A site built largely of loops, with greasy side chains lying among charged and polar groups, poses a problem of solvation: a binder must cover the nonpolar surface while compensating for any water it strips from the rest. The target here, a phosphotransferase family protein from Actinomycetes, presents such a site to a 93-residue minibinder. All structures and binding effects described below are computed, and none is measured.

Target sequence: MVQLLKRLHPLPVPDFPLGELDPFVRVSERIDVATPLTEDDRSWLRQRHEELQRQWVQRPSGLPDCVVHGDAWVGNVARTARGPILLDFERVSVGPPEWDLVSTAVKLTTTGAVSAPEYAEFCDLYGVDVTEWEGYELLAGARELRMATYAAQHAATRPEWQEEAQYRVDCLRGRRGPRPWKWTGIM

Starting binder sequence: QYDAVFLIYLIYESAFKKKKDKSKKKIMMILFLRLMIKMIEEEAEKGSGSEHDEELLKELKELLEELQKVDDDDVDKYQKRLKDIFDKYFERQ

The predicted pose of the binder on its target:
């Protein structure tokens, strides 16, 4: 992952239009179809979304805007004979490179899916630790909301996702204690 | 260098597929081709190019020249040709 981001982020921004990063793409749609959740849970998620959108407009300064993948997680990395490559550029846009870093950082801070030494190696190779940046909680919150609404959308058609979706929402609402949380499945 | 060129192609291809206006799609392809030709020429000047750079440049420049003369409605045909060029040179690497 880190070596792929180190090739992507330094690219000069192309002349052809890419659009601006939207951390909340499809979040509203996912909430609307999350019928296994209660209306109270969906209402809470809508409020959380609005709160994060307001903060996004006024986000702290960080690294210069660049080309970002927009969905940079292990499921979008493939192995080839030439080494690893990024897949699925549907969310490619211009925005803060920190958004592509947060996908790894939340594995430390939200789920505990990576160890502190593993995360430290990622930071040493990339050159920045996004968790020490003033804007981290905003972007981590947006990433967590994306992960929770993704699970909630799937729960609408796949009953095996209902417990995971409810668990993620309960975590965000402060009902399951502090991070890390044992979130599983598609991230 | 080829990693950067291929990466920018993947980025461009995603943006091209999202665009519906054929005039804007044609402009986007022209901008992409100019960027690719510039990047490949710069790497060749530094001596970090590939032996296939002259063939690739020739094909990209021919496509760019033709694209400027065609109807906007033909843009998807030219995108297919561009994809075939990139598949050819990245399958050789």
């Amino acid at each position: 992952m880190v070596q792929l981001l180190k090739r992507l982020h330094p690219l000069p921004v192309p002349d052809f239009p890419l659009g601006e990063l939207d951390p909340f793409v499809r979040v509203s749609e996912r909430i609307d179809v999350a019928t296994p959740l209660t209306e109270d849970d969906r209402s809470w998620l809508r409020q959380r979304h609005e709160e994060l959108q307001r903060q996004w407009v006024q986000r702290p300064s960080g690294l210069p805007d660049c080309v970002v993948h927009g969905d940079a997680w292990v499921g979008n990395v493939a192995r080839t004979a030439r080494g690893p490559i990024l897949l699925d550029f549907e969310r490619v846009s211009v925005g803060p490179p920190e958004w592509d870093l947060v996908s790894t950082a939340v594995k430390l801070t939200t789920t505990g899916a990576v160890s502190a030494p593993e995360y430290a190696e990622f930071c040493d190779l990339y050159g920045v630790d996004v968790t020490e940046w003033e804007g981290y909680e905003l972007l981590a919150g947006a990433r967590e909301l994306r992960m929770a609404t993704y699970a909630a959308q799937h729960a609408a058609t796949r009953p095996e996702w209902q417990e995971e979706a409810q668990y993620r929402v309960d975590c965000l609402r402060g009902r399951r204690g502090p991070r890390p949380w044992k979130w599983t499945g598609i991230m | 260098q080829y990693d950067a060129v291929f990466l920018i192609y993947l980025i461009y291809e995603s943006a091209f597929k999202k665009k519906k206006d054929k005039s804007k799609k044609k402009i986007m392809m022209i901008l992409f081709l100019r960027l690719m030709i510039k990047m490949i020429e710069e790497e060749a000047e530094k001596g970090s190019g590939s032996e296939h750079d002259e063939e690739l440049l020739k094909e990209l420049k021919e496509l760019l020249e033709e694209l400027q003369k065609v109807d906007d409605d033909d843009v998807d045909k030219y995108q297919k040709r561009l994809k075939d060029i990139f598949d050819k040179y990245f399958e050789r690497q």

In the starting model, the binder's first helix lies against target Leu8, Leu11, Phe16, Leu18, Phe89 and Val92, and its second helix covers target Pro14 to Pro17. Each trial makes substitutions in the template, the best design so far, and is compared with it.

Given Ile11Tyr, predicted binding drops sharply. The binder's Ile11 sits in the first helix, among target Phe16, Leu18, Phe89 and Val92. A long, rigid phenol may fit this nonpolar cluster poorly, but the variant yields no reliable model in which to check. The template is unchanged.

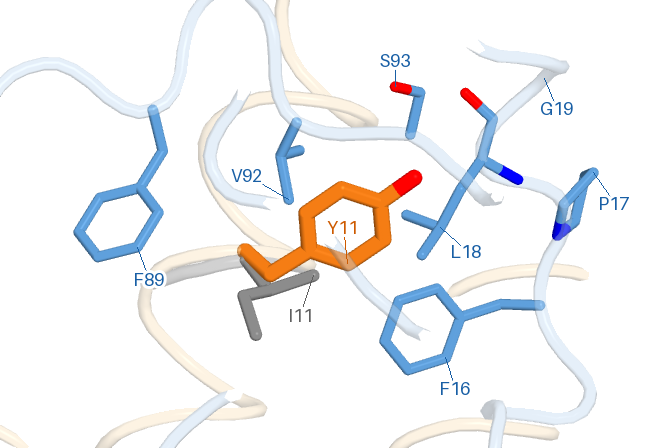
Ile11Tyr, laid onto the earlier pose near target Phe16, Leu18, Phe89 and Val92, with the old side chain gray, the new one orange and the target's residues blue. Each close-up shows one of several predicted models, with close polar atoms joined by dashes; the text follows the consensus of the predictions, so the two can differ.

As a result of Ile11Met, predicted affinity decreases. Methionine is also nonpolar, but it is unbranched and more flexible than isoleucine. Its placement on the target is uncertain, so contacts cannot explain the loss, and Ile11 stays.

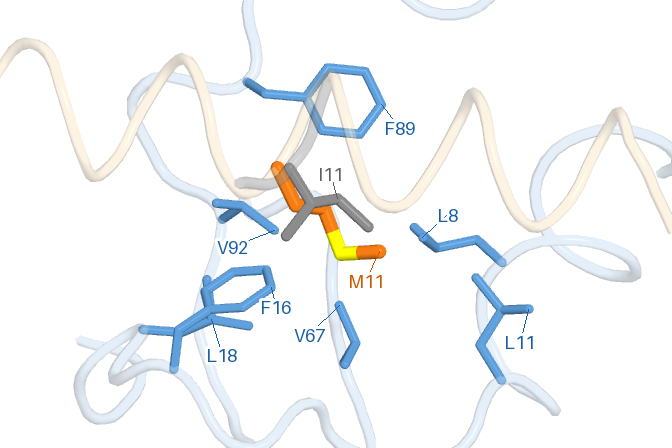
Ile11Met among target Leu8, Leu11, Phe16, Leu18, Val67, Phe89 and Val92.

The effect of Met28Thr/Phe90Tyr is favorable for predicted binding. In the second helix, the shorter Thr28 keeps methionine's contact with target Phe16 but gives up Pro17. In the fourth, where Phe90 only grazed target Arg82, Tyr90 and its neighbor Glu91 hydrogen-bond to that residue through their backbones. Binder Ile11 also gains target Val67, and binder Ala15 gains Phe16. The binder may be seating more closely, though neither substitution can be credited alone. This variant becomes the template.

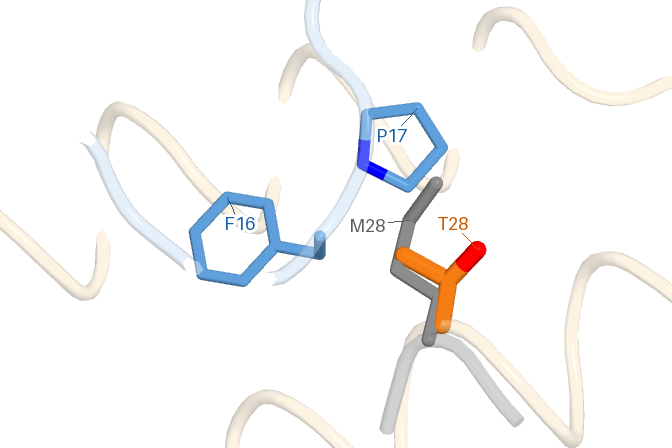
Met28Thr beside target Phe16 and Pro17.

Gln1Val/Tyr2Asp/Tyr12Gly/Lys18Tyr is computed to be unfavorable. Binder Lys18 donates hydrogen bonds to the backbone of target Glu90 and Val92, whereas tyrosine merely rests against Glu90. Gly12 loses nearly all of tyrosine's packing on target Phe16 and is a poor helix former. Position 1 touches the target only lightly in either form, while Asp2 loses a backbone hydrogen bond to target Arg7. The bonds to target Arg82 also disappear. Any of these losses could contribute, and the set is discarded.

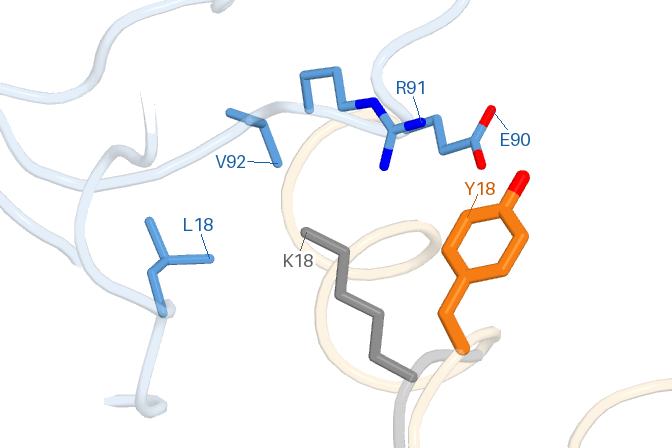
Lys18Tyr near target Leu18, Glu90, Arg91 and Val92.

With Leu7Glu/Glu91Tyr, modelled binding drops. Binder Leu7 packs against target Arg7, Leu11 and Phe89, a largely nonpolar setting where a carboxylate would be costly to bury. The variant adopts a different pose, in which Glu7 just brushes target Thr80 and Ala81, and Tyr91 lacks the bond that Glu91 made to target Arg82. The template stands.

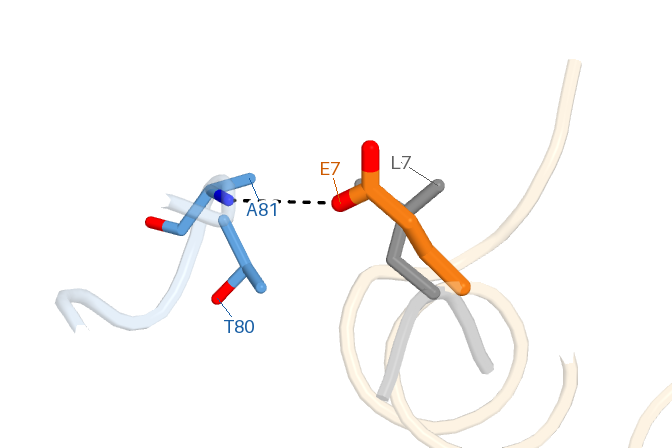
Leu7Glu near target Thr80 and Ala81, with the old binder laid onto the new pose.

When Ile11Met is made in the present template, predicted affinity decreases steeply. The isoleucine it removes now touches target Val67 as well as Phe16, Leu18, Phe89 and Val92. Again no dependable pose emerges, leaving the cause open, and the substitution is not kept.

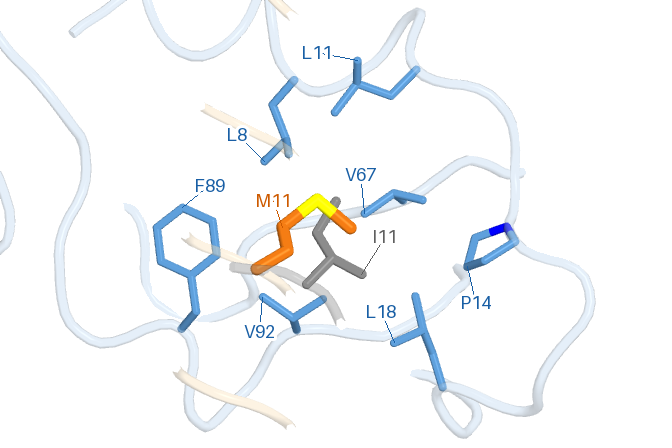
Ile11Met near target Leu8, Leu11, Pro14, Leu18, Val67, Phe89 and Val92.

Leu10Gln has a favorable effect on computed binding. Leucine at this first-helix position offers only packing on target Phe89. Glutamine preserves that contact and adds a hydrogen bond to the backbone of target Leu86. The gain plausibly comes from a side chain whose methylenes cover the ring while its amide satisfies a nearby peptide group. Gln10 enters the template.

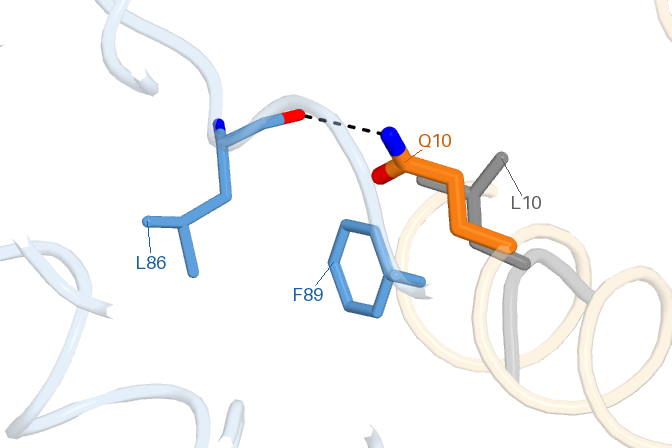
Leu10Gln beside target Leu86 and Phe89.

Lys88Asp has no appreciable predicted effect. Neither residue at this fourth-helix position makes a lasting contact with the target, which probably explains why reversing the charge matters so little. Binder Phe6 picks up target Ile85 without evident benefit, and Lys88 remains.

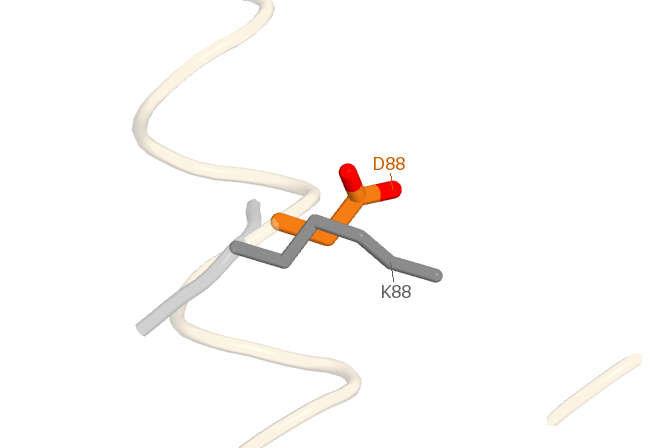
Lys88Asp, with no target residue close enough to be drawn.

Given Leu35Gln, predicted binding rises. In the binder's second helix, Leu35 touches only target Pro14. Glutamine retains this contact, extends it to Asp15 and hydrogen-bonds to the backbone of Asp15. As at position 10, an amide seems to pay by engaging the target's main chain without sacrificing packing. The substitution is carried forward.

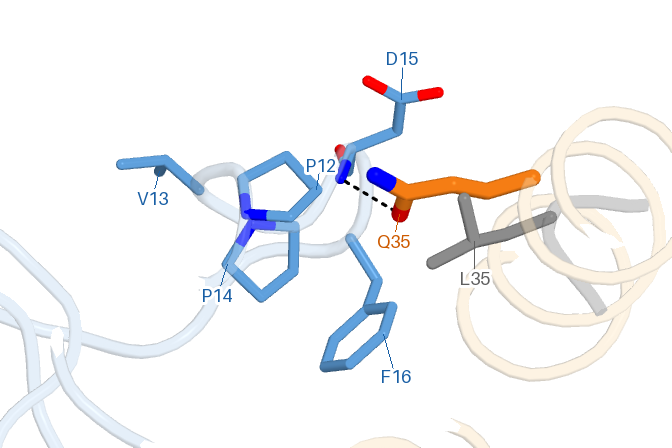
Leu35Gln along the target loop from Pro12 to Phe16.

After Asp3Glu/Lys38Arg, predicted affinity holds. Glu3 reproduces the packing and salt bridge that aspartate makes with target Arg7. Arg38 forms a salt bridge with target Asp15, where lysine had no stable partner, but binder Tyr90 loses a hydrogen bond that it makes to target Thr80 in the template. These changes may cancel, or the new ion pair may barely repay its desolvation. The pair is not adopted.

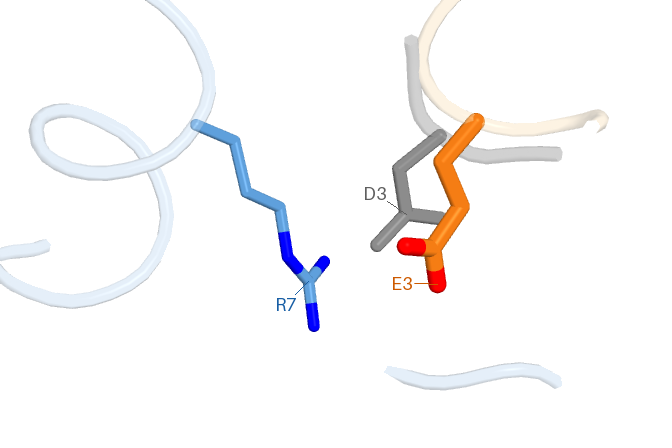
Asp3Glu beside target Arg7.

The effect of Tyr12Leu is unfavorable for modelled binding. Both side chains lie against target Phe16, but with leucine the binder loses contacts elsewhere: Leu7 with target Phe89, Ile11 with Val67, and Tyr90 with Thr80. A new hydrogen bond from binder Gln35 to the backbone of target Val13 does not compensate. The aromatic ring may help to set the first helix against the site, and Tyr12 is retained.

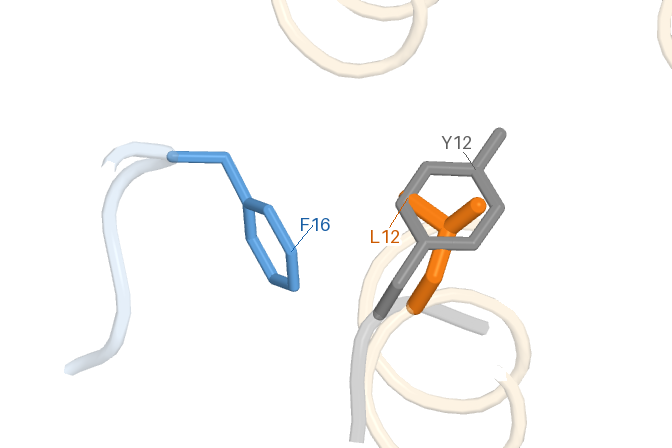
Tyr12Leu beside target Phe16.

Gln1Ser/Leu7Gln/Ile11Met/Tyr90Phe is predicted to be unfavorable. Position 1 stays clear of the target. Gln7 trades target Arg7 and Phe89 for Leu8 and Leu11, placing an amide against nonpolar groups, while Met11 gains target Pro14 and gives up Leu18 and Val92. Phe90, lacking a hydroxyl, loses tyrosine's hydrogen bond to target Thr80, along with its hold on Arg82. The cost cannot be assigned to one substitution, and the template is kept.

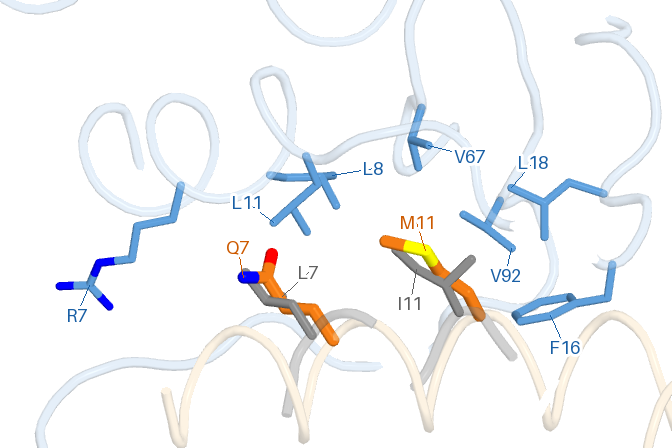
Ile11Met and Leu7Gln near target Arg7, Leu8, Leu11, Phe16, Leu18, Val67 and Val92.

With Asp3Glu/Ile8Tyr/Ile11Met/Tyr78Glu, computed binding rises. Where binder Ile8 touches only target Leu11, tyrosine also packs on Pro14 and hydrogen-bonds to the backbone of Pro12. Met11 again exchanges target Leu18 and Val92 for Pro14, keeping Phe16, Val67 and Phe89. Glu3 preserves the salt bridge to target Arg7, and position 78 remains off the interface. Tyr8 is an attractive explanation, since methionine alone lowered predicted binding in earlier templates, but no variant isolates it. All four substitutions pass into the template.

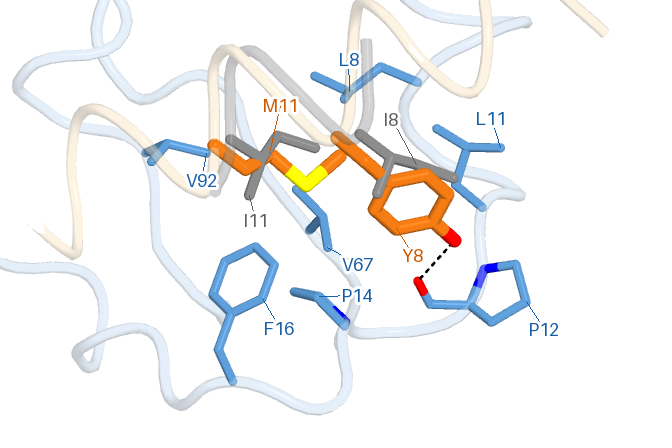
Ile11Met and Ile8Tyr near target Leu8, Leu11, Pro12, Pro14, Phe16, Val67 and Val92.

As a result of Tyr8Ser/Gln10Met, predicted affinity decreases markedly. Serine is too short to replace tyrosine on target Leu11, Pro12 and Pro14, and only skims Phe16. Met10 still covers target Phe89 but cannot make the amide's bond to Leu86. Binder Met11 also loses Pro14 and Phe89, and Gln35 its packing on target Asp15, suggesting a wider loosening. Neither substitution is kept.

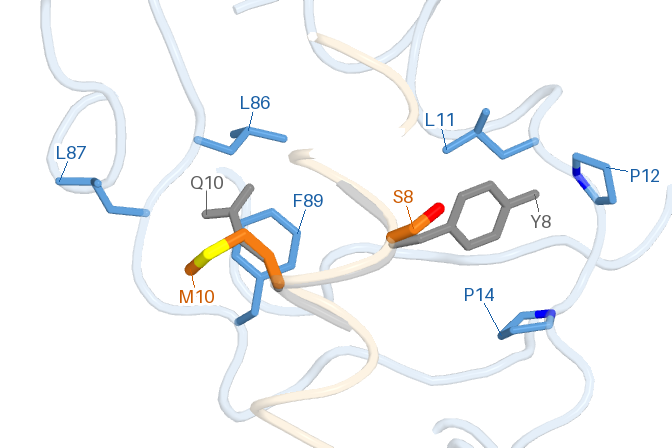
Tyr8Ser and Gln10Met near target Leu11, Pro12, Pro14, Leu86, Leu87 and Phe89.

Ala4Ile/Leu7Phe/Gln10Met/Lys19Glu is neutral for predicted binding. Binder positions 4 and 19 are marginal to the interface before and after. Phe7 adds target Arg7 and Leu8 to leucine's contacts with Leu11 and Phe89, and binder Phe6 gains target Ile85. Against this, Met10 forfeits the bond to target Leu86 and Met11 leaves Phe89. Broader packing may offset these losses; in any case, Gln10 is dispensable in this combination. The template does not change.

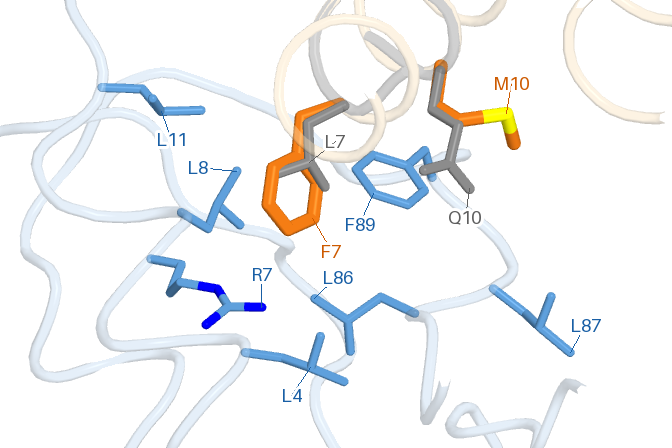
Leu7Phe and Gln10Met near target Leu4, Arg7, Leu8, Leu11, Leu86, Leu87 and Phe89.

Tyr8Met/Tyr12Val is computed to be strongly unfavorable. Met8 keeps target Pro14 but loses Leu11 and the hydrogen bond to Pro12. Val12 still touches target Phe16, though with a smaller, β-branched side chain less suited to a helix. Binder Met11 also parts from target Phe89, and Gln93 from Arg82. Nonpolar character alone appears insufficient to replace this pair of tyrosines, and both stay.

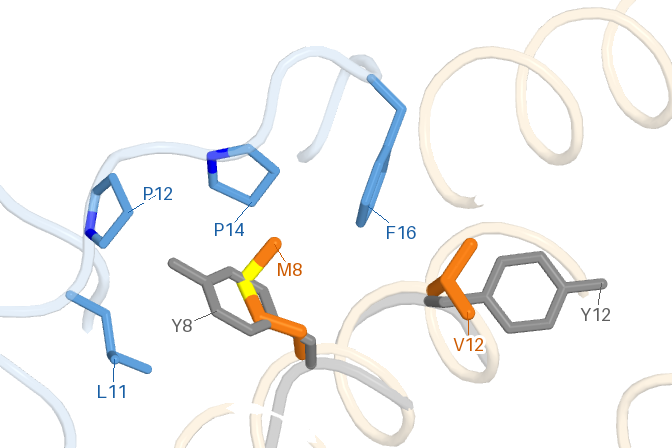
Tyr8Met and Tyr12Val near target Leu11, Pro12, Pro14 and Phe16.

Given Tyr8His/Gln10Met/Ala15Val/Lys18Arg, predicted binding drops substantially. His8 retains only target Pro14, and Met10 again lacks the bond to Leu86. Binder Val15 adds target Leu18 to alanine's contact with Phe16, and Arg18 extends lysine's backbone bonding from target Glu90 to Leu18, Phe89 and Val92. Binder Met11 regains Val92, but Leu7 loses target Phe89 and Leu31 loses Asp15. The added contacts do not rescue the variant, which is discarded. Every replacement of Tyr8 accompanies a large predicted loss, although each comes with other substitutions.

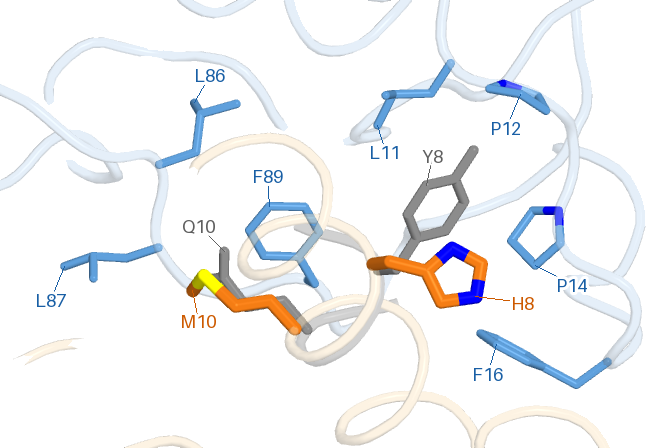
Tyr8His and Gln10Met near target Leu11, Pro12, Pro14, Phe16, Leu86, Leu87 and Phe89.

The best design overall is therefore the template carrying Asp3Glu/Ile8Tyr/Leu10Gln/Ile11Met/Met28Thr/Leu35Gln/Tyr78Glu/Phe90Tyr. It is predicted to bind far better than the starting design, and its interface is modelled with confidence.

Final binder sequence: QYEAVFLYYQMYESAFKKKKDKSKKKITMILFLRQMIKMIEEEAEKGSGSEHDEELLKELKELLEELQKVDDDDVDKEQKRLKDIFDKYYERQ

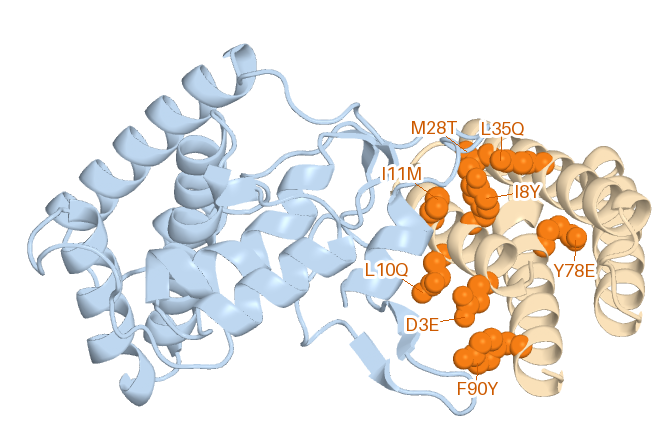
The whole final complex, with the target pale blue, the binder pale orange and the side chains that differ from the start as orange spheres.

For this target, the predictions favor a nonpolar core bordered by side chains that both pack and hydrogen-bond to the main chain. The core covers target Leu11, Pro14, Phe16 and Phe89, using leucine or perhaps phenylalanine at binder position 7, an aliphatic residue at 11 and tyrosine at 12, supported by Ala15, Thr28, Leu31 and Phe32. Methionine at 11 succeeds only in the combination that includes Tyr8. At the border, binder Tyr8, Gln10 and Gln35 engage the backbone of target Pro12, Leu86 and Asp15, respectively, and only the two glutamines are shown to help singly. Binder Ser14 and Lys18 bond to the backbone of target Phe89 and Glu90, an acidic residue at binder position 3 pairs with target Arg7, and binder Tyr90 holds target Thr80 and Arg82.

The predictions discourage tyrosine at binder position 11 and leucine at 12. Less directly, since the evidence comes from combined substitutions, they also discourage polar residues at 7 and smaller replacements for the tyrosines at 8 and 12. Reversing a charge away from the interface, or adding a salt bridge at its edge, brings no evident predicted gain in these trials.